# Nanobody mutations against a DUF433 domain-containing protein

A phenylalanine near the C-terminus of the target, a DUF433 domain-containing protein, sits among the nanobody's framework and CDR side chains. It belongs to a helical, largely hydrophobic site with an acidic edge.

Target sequence: MEWQDRISIRPDVCHGKPCIKGRRVMVSVILASLAEGDPPETAMANYHLESADIQAAIAFAADMAEDYFLPLEQEAV

Starting nanobody: QLQLVESGGGLVQAGGSMRLSCAASRNIRGYLVGWHRQAPGKQRELVAIILFDYTRYADSVKGRFTISRDNTKNTVYLQMNSLKVEDTAVYYCAALSYHSPDLYWGQGTQVTVSS

All structures and binding changes here are computational predictions, not experimental observations. Numbering is sequential along each chain, with no antibody scheme. Each round is compared with the template, the best design so far.

## Round 1: I49E

I49E is predicted to impair binding. In CDR2, Ile49 lies against target Ala62 and Phe69, while the glutamate variant cannot be placed reliably. Burying a charge on this nonpolar patch is probably costly.

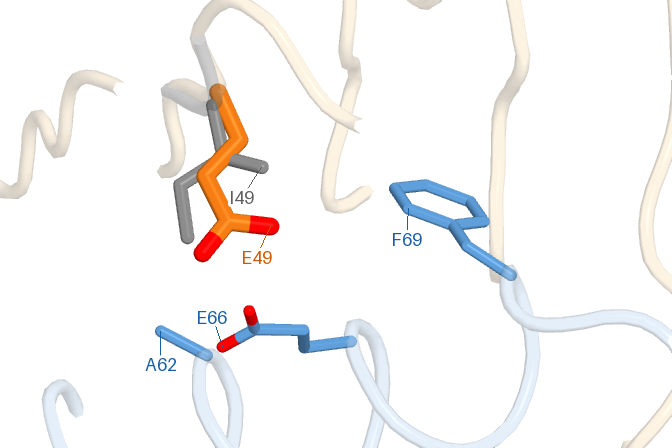
I49E overlaid on the template's pose near Ala62, Glu66 and Phe69, with the old side chain gray, the new one orange and target residues blue. Throughout, dashed lines are the polar contacts of just the one model drawn; the text counts only contacts that most of the models share.

## Round 2: G30D

G30D is computed to be unfavorable. Gly30 of CDR1 only grazes target Ala35, and with aspartate the pose becomes uncertain. The loop may need glycine's flexibility or small size.

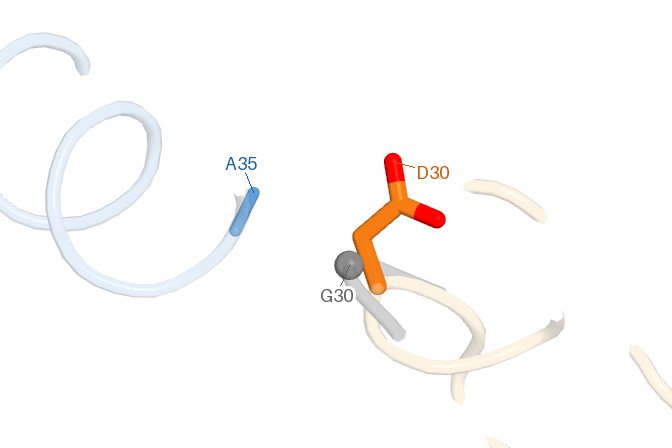
G30D beside target Ala35.

## Round 3: Y98V

Y98V leaves predicted binding about unchanged and is not kept. This CDR3 position still touches target Leu31 but loses its hydrogen bond to the target's Ala32 backbone. Binder His99 now meets Ala32, perhaps compensating.

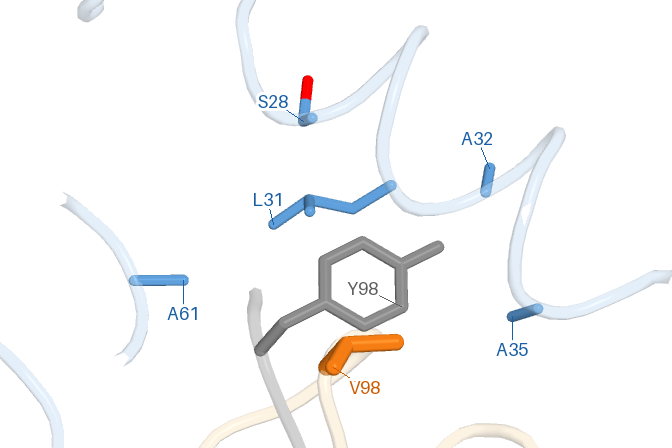
Y98V near target Ser28, Leu31 and Ala32.

## Round 4: R29K

R29K is predicted to impair binding. In CDR1, Arg29 rests on target Ala35 and hydrogen-bonds to its backbone, whereas lysine yields no dependable pose. Positive charge alone seems insufficient.

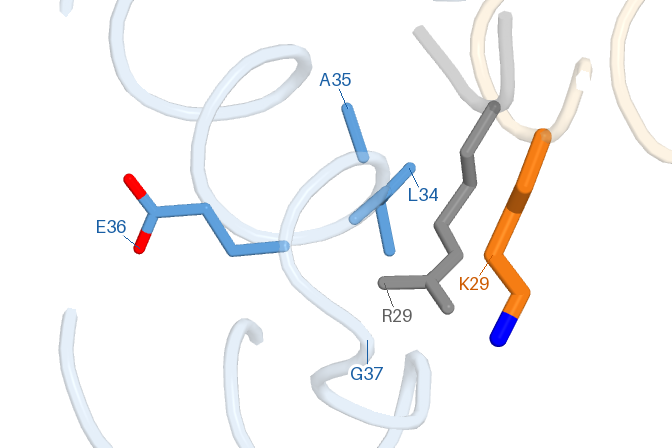
R29K beside target Leu34 through Gly37.

## Round 5: P101R

P101R is computed to be favorable and enters the template. Both side chains contact target Tyr68 from CDR3, but nearby binder His99 now reaches target Leu31 and hydrogen-bonds to the Ser28 backbone. Replacing the rigid proline may let the loop settle closer.

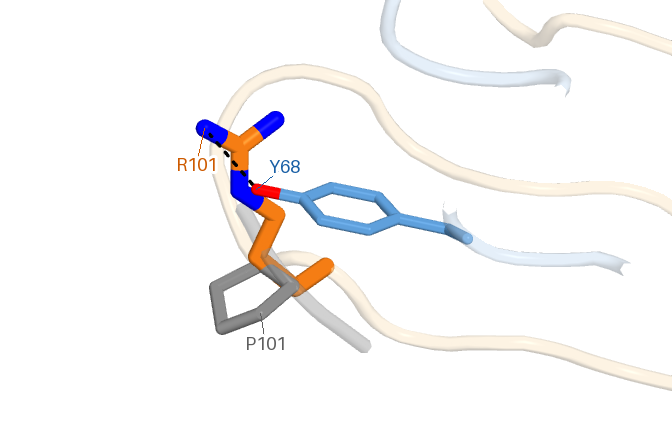
P101R against target Tyr68.

## Round 6: R29Y/L32P

Together, R29Y/L32P are predicted to improve binding, and both CDR1 mutations carry forward. Tyr29 stays on target Ala35, giving up arginine's hydrogen bond and its contact with Gly37. Pro32 retains target Ala65 but lacks leucine's reach to Ala62 and Phe69.

Elsewhere, binder Ile49 and Trp105 pick up Ala62 and Phe69, respectively, while His99 releases target Ser28 and Leu31. Neither mutation can be credited alone.

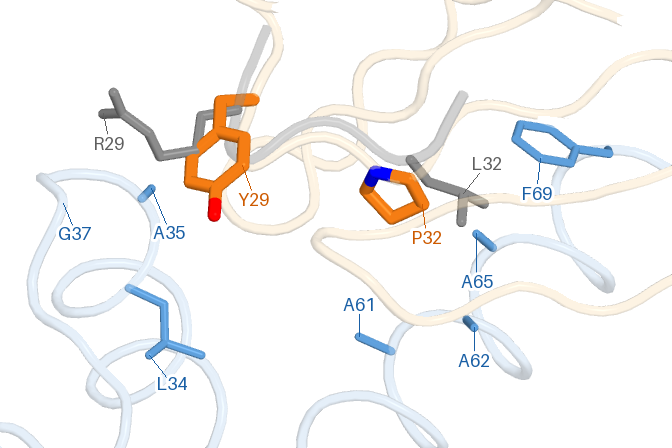
R29Y/L32P near target Ala35, Ala62, Ala65 and Phe69.

## Round 7: P32V

P32V is predicted to improve binding greatly, giving a new template. Valine touches target Ala65 as proline does. Binder Leu96 gains target Met64 and binder Leu103 gains Tyr68, although Leu51 leaves target Ala61. Valine restores a backbone NH and suits extended structure, which may help seat the neighboring CDR3.

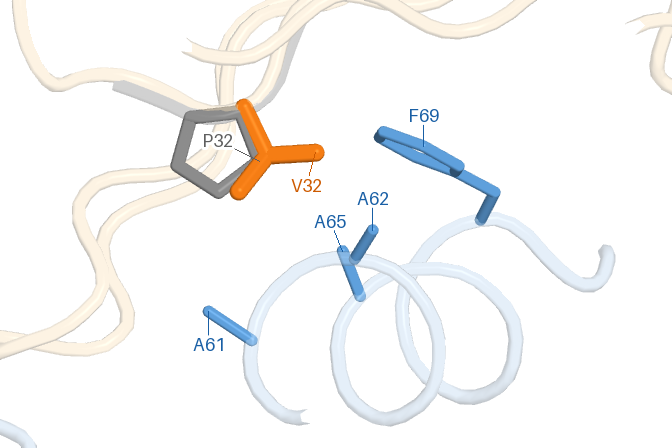
P32V near target Ala62, Ala65 and Phe69.

## Round 8: Y29I

Y29I is computed to be unfavorable. Isoleucine still meets target Ala35, but binder Leu96 and Leu103 lose target Met64 and Tyr68. Since lysine also fares worse than arginine here, the position may prefer a flat group, whether ring or guanidinium.

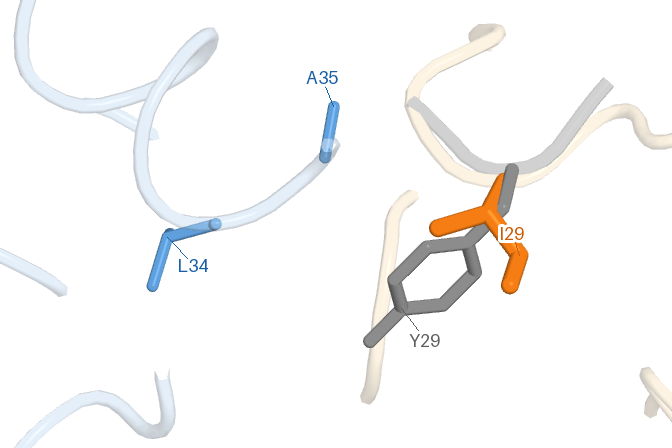
Y29I beside target Leu34 and Ala35.

## Round 9: Y98V

On this template, Y98V is predicted to impair binding severely. Tyr98 now nestles among target Val27, Ser28, Leu31, Phe60, Ala61 and Met64, of which valine reaches only Leu31. Other CDR3 contacts with Met64 and Tyr68 also disappear. The same mutation is neutral in round 3, probably because tyrosine does not fill this pocket in the starting design.

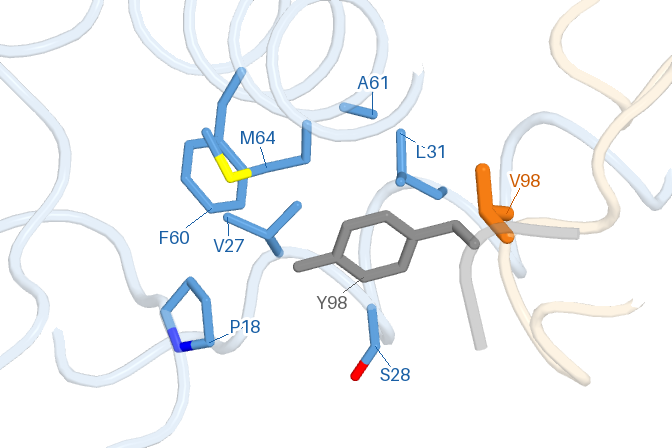
Y98V among target Val27, Leu31, Phe60 and Met64.

## Round 10: F52V

F52V is computed to be strongly unfavorable. Phe52 of CDR2 spans target Leu34, Ala35 and Ile58, while valine keeps only Ile58. Binder Leu51 gains target Leu31, but Tyr29 loses target Ala35, and Leu96 and Tyr98 lose target Met64. Valine appears too short to bridge these helices.

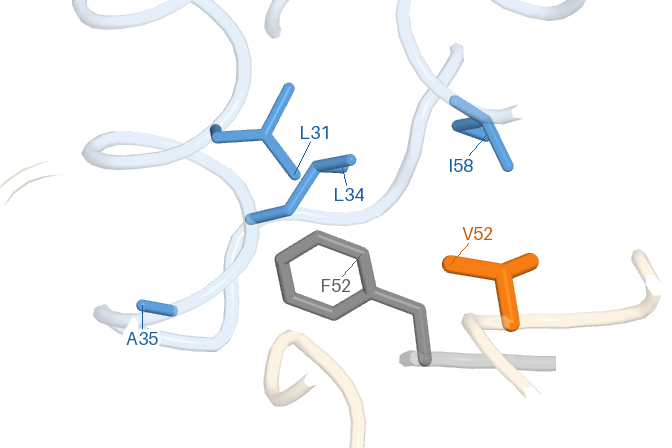
F52V facing target Leu31, Leu34, Ala35 and Ile58.

## Round 11: Y98I

Y98I is predicted to impair binding sharply. Of tyrosine's pocket partners, isoleucine retains only target Leu31, and binder Leu96 and Arg101 separate from target Met64. Hydrophobicity apparently cannot replace the ring's shape and reach.

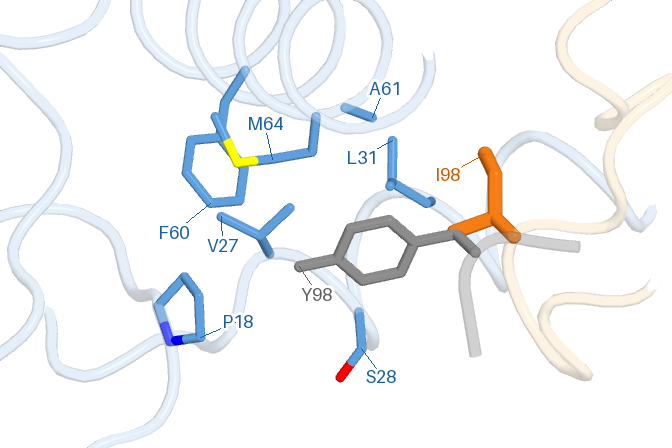
Y98I among target Val27, Leu31, Phe60 and Met64.

## Round 12: R101G

The computed effect of R101G is unfavorable. In this template, Arg101 lies along target Met64 and Tyr68 and hydrogen-bonds to the latter. Glycine scarcely reaches Tyr68, and binder Leu96 and Leu103 also lose contacts. Arginine therefore seems to offer more than relief from proline's rigidity.

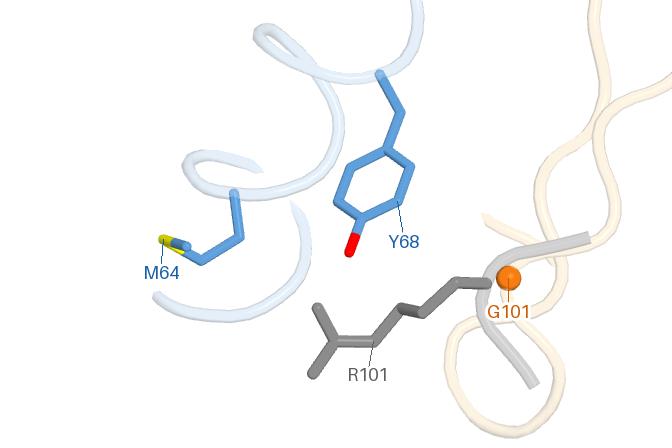
R101G beside target Met64 and Tyr68.

## Round 13: L51M/L96W

L51M/L96W is computed to be roughly neutral, so both leucines stay. In CDR2, Met51 keeps target Ile58 and adds Leu31 and Ala61. In CDR3, Trp96 covers target Met64, Ala65, Tyr68 and Phe69, as leucine does. Binder Val32 also gains target Ala62. The extra contacts bring no clear benefit, though opposing effects could be cancelling.

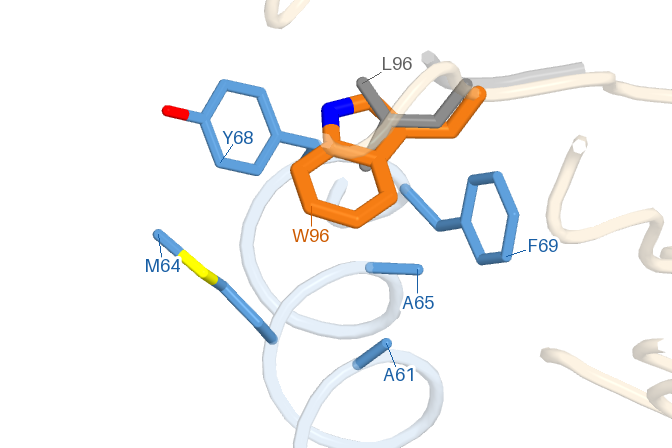
L96W against target Met64, Ala65, Tyr68 and Phe69.

## Round 14: G30K/R56W

G30K/R56W is predicted to impair binding greatly. Tryptophan cannot form the salt bridges that Arg56 of CDR2 makes with target Asp63 and Glu66, and lysine adds bulk where Gly30 skims target Ala35. No reliable pose emerges, and either mutation or both could be responsible.

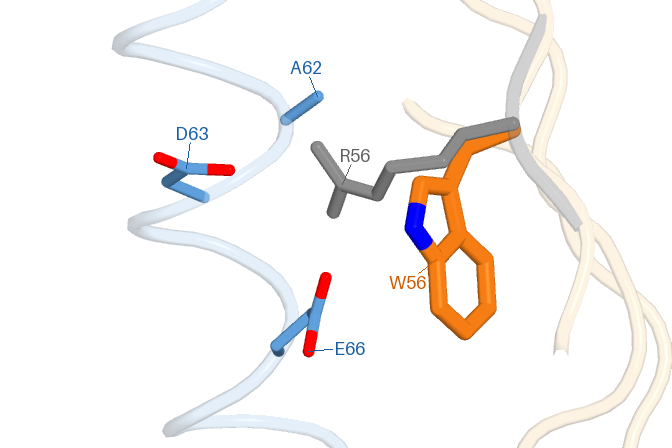
R56W overlaid on the template's pose near target Ala62, Asp63 and Glu66.

## Round 15: A94F

A94F is computed to be highly unfavorable. Both side chains touch target Phe69 from the base of CDR3, but binder Ile49 now loses that ring. Binder Leu96 and Arg101 leave target Met64, although Arg101 gains a backbone hydrogen bond to Tyr68. The added bulk probably crowds Phe69.

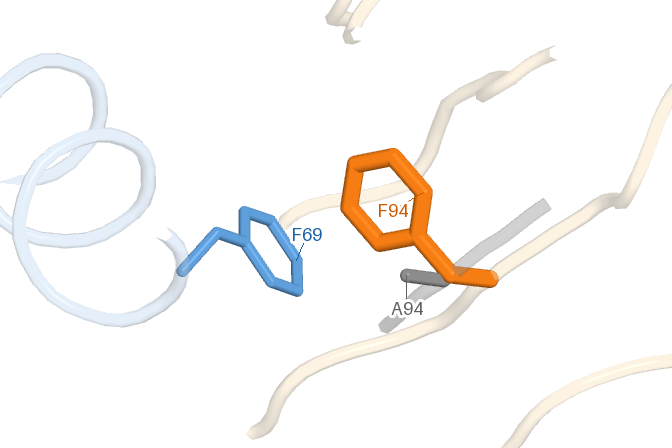
A94F against target Phe69.

## Round 16: Y98R

Y98R is predicted to impair binding heavily. Arginine keeps only target Leu31 from tyrosine's pocket. Binder Leu51 gains target Ala61, but Tyr29 loses target Ala35, and Leu96 and Arg101 lose target Met64. Like valine and isoleucine, arginine seems unable to fill the ring's place, and its charge may add a penalty.

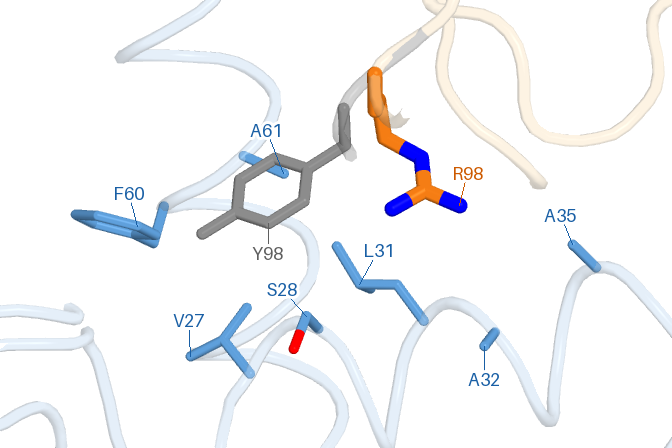
Y98R near target Val27, Ser28, Leu31 and Phe60.

## The best design: R29Y/L32V/P101R

The template from round 7 ranks best overall. It is predicted to bind far better than the start, with a confidently modelled interface.

Final sequence: QLQLVESGGGLVQAGGSMRLSCAASRNIYGYVVGWHRQAPGKQRELVAIILFDYTRYADSVKGRFTISRDNTKNTVYLQMNSLKVEDTAVYYCAALSYHSRDLYWGQGTQVTVSS

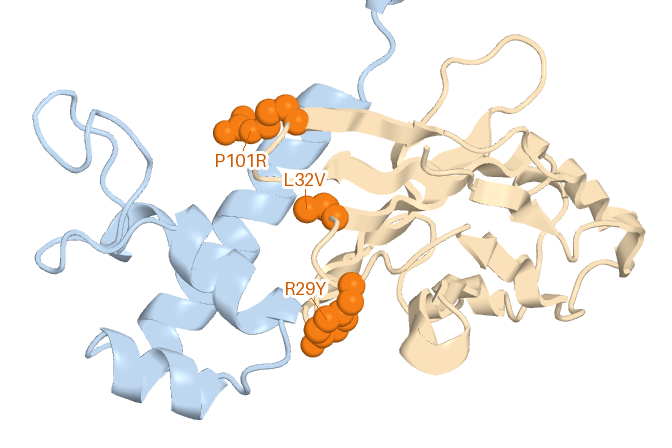
The final complex, with the target pale blue, the binder pale orange and the R29Y/L32V/P101R side chains as orange spheres.

The predictions favor aromatic rings at two binder positions: Tyr98 in the pocket around target Leu31, Phe60 and Met64, and Phe52 across target Leu34, Ala35 and Ile58. Target Phe69 is best surrounded by nonpolar side chains, including Ile49, Leu96, Leu103 and a small Ala94.

In CDR1, they prefer Tyr29 to isoleucine, Gly30 to aspartate, and Val32 strongly to proline. Arg101 supplies reach and a hydrogen bond to target Tyr68. Arg56 complements target Asp63 and Glu66, though its contribution is never isolated.

The predictions argue against acid at binder position 49, bulk at 94, glycine at 101, and trading the rings at 52 or 98 for shorter aliphatic side chains or, at 98, arginine.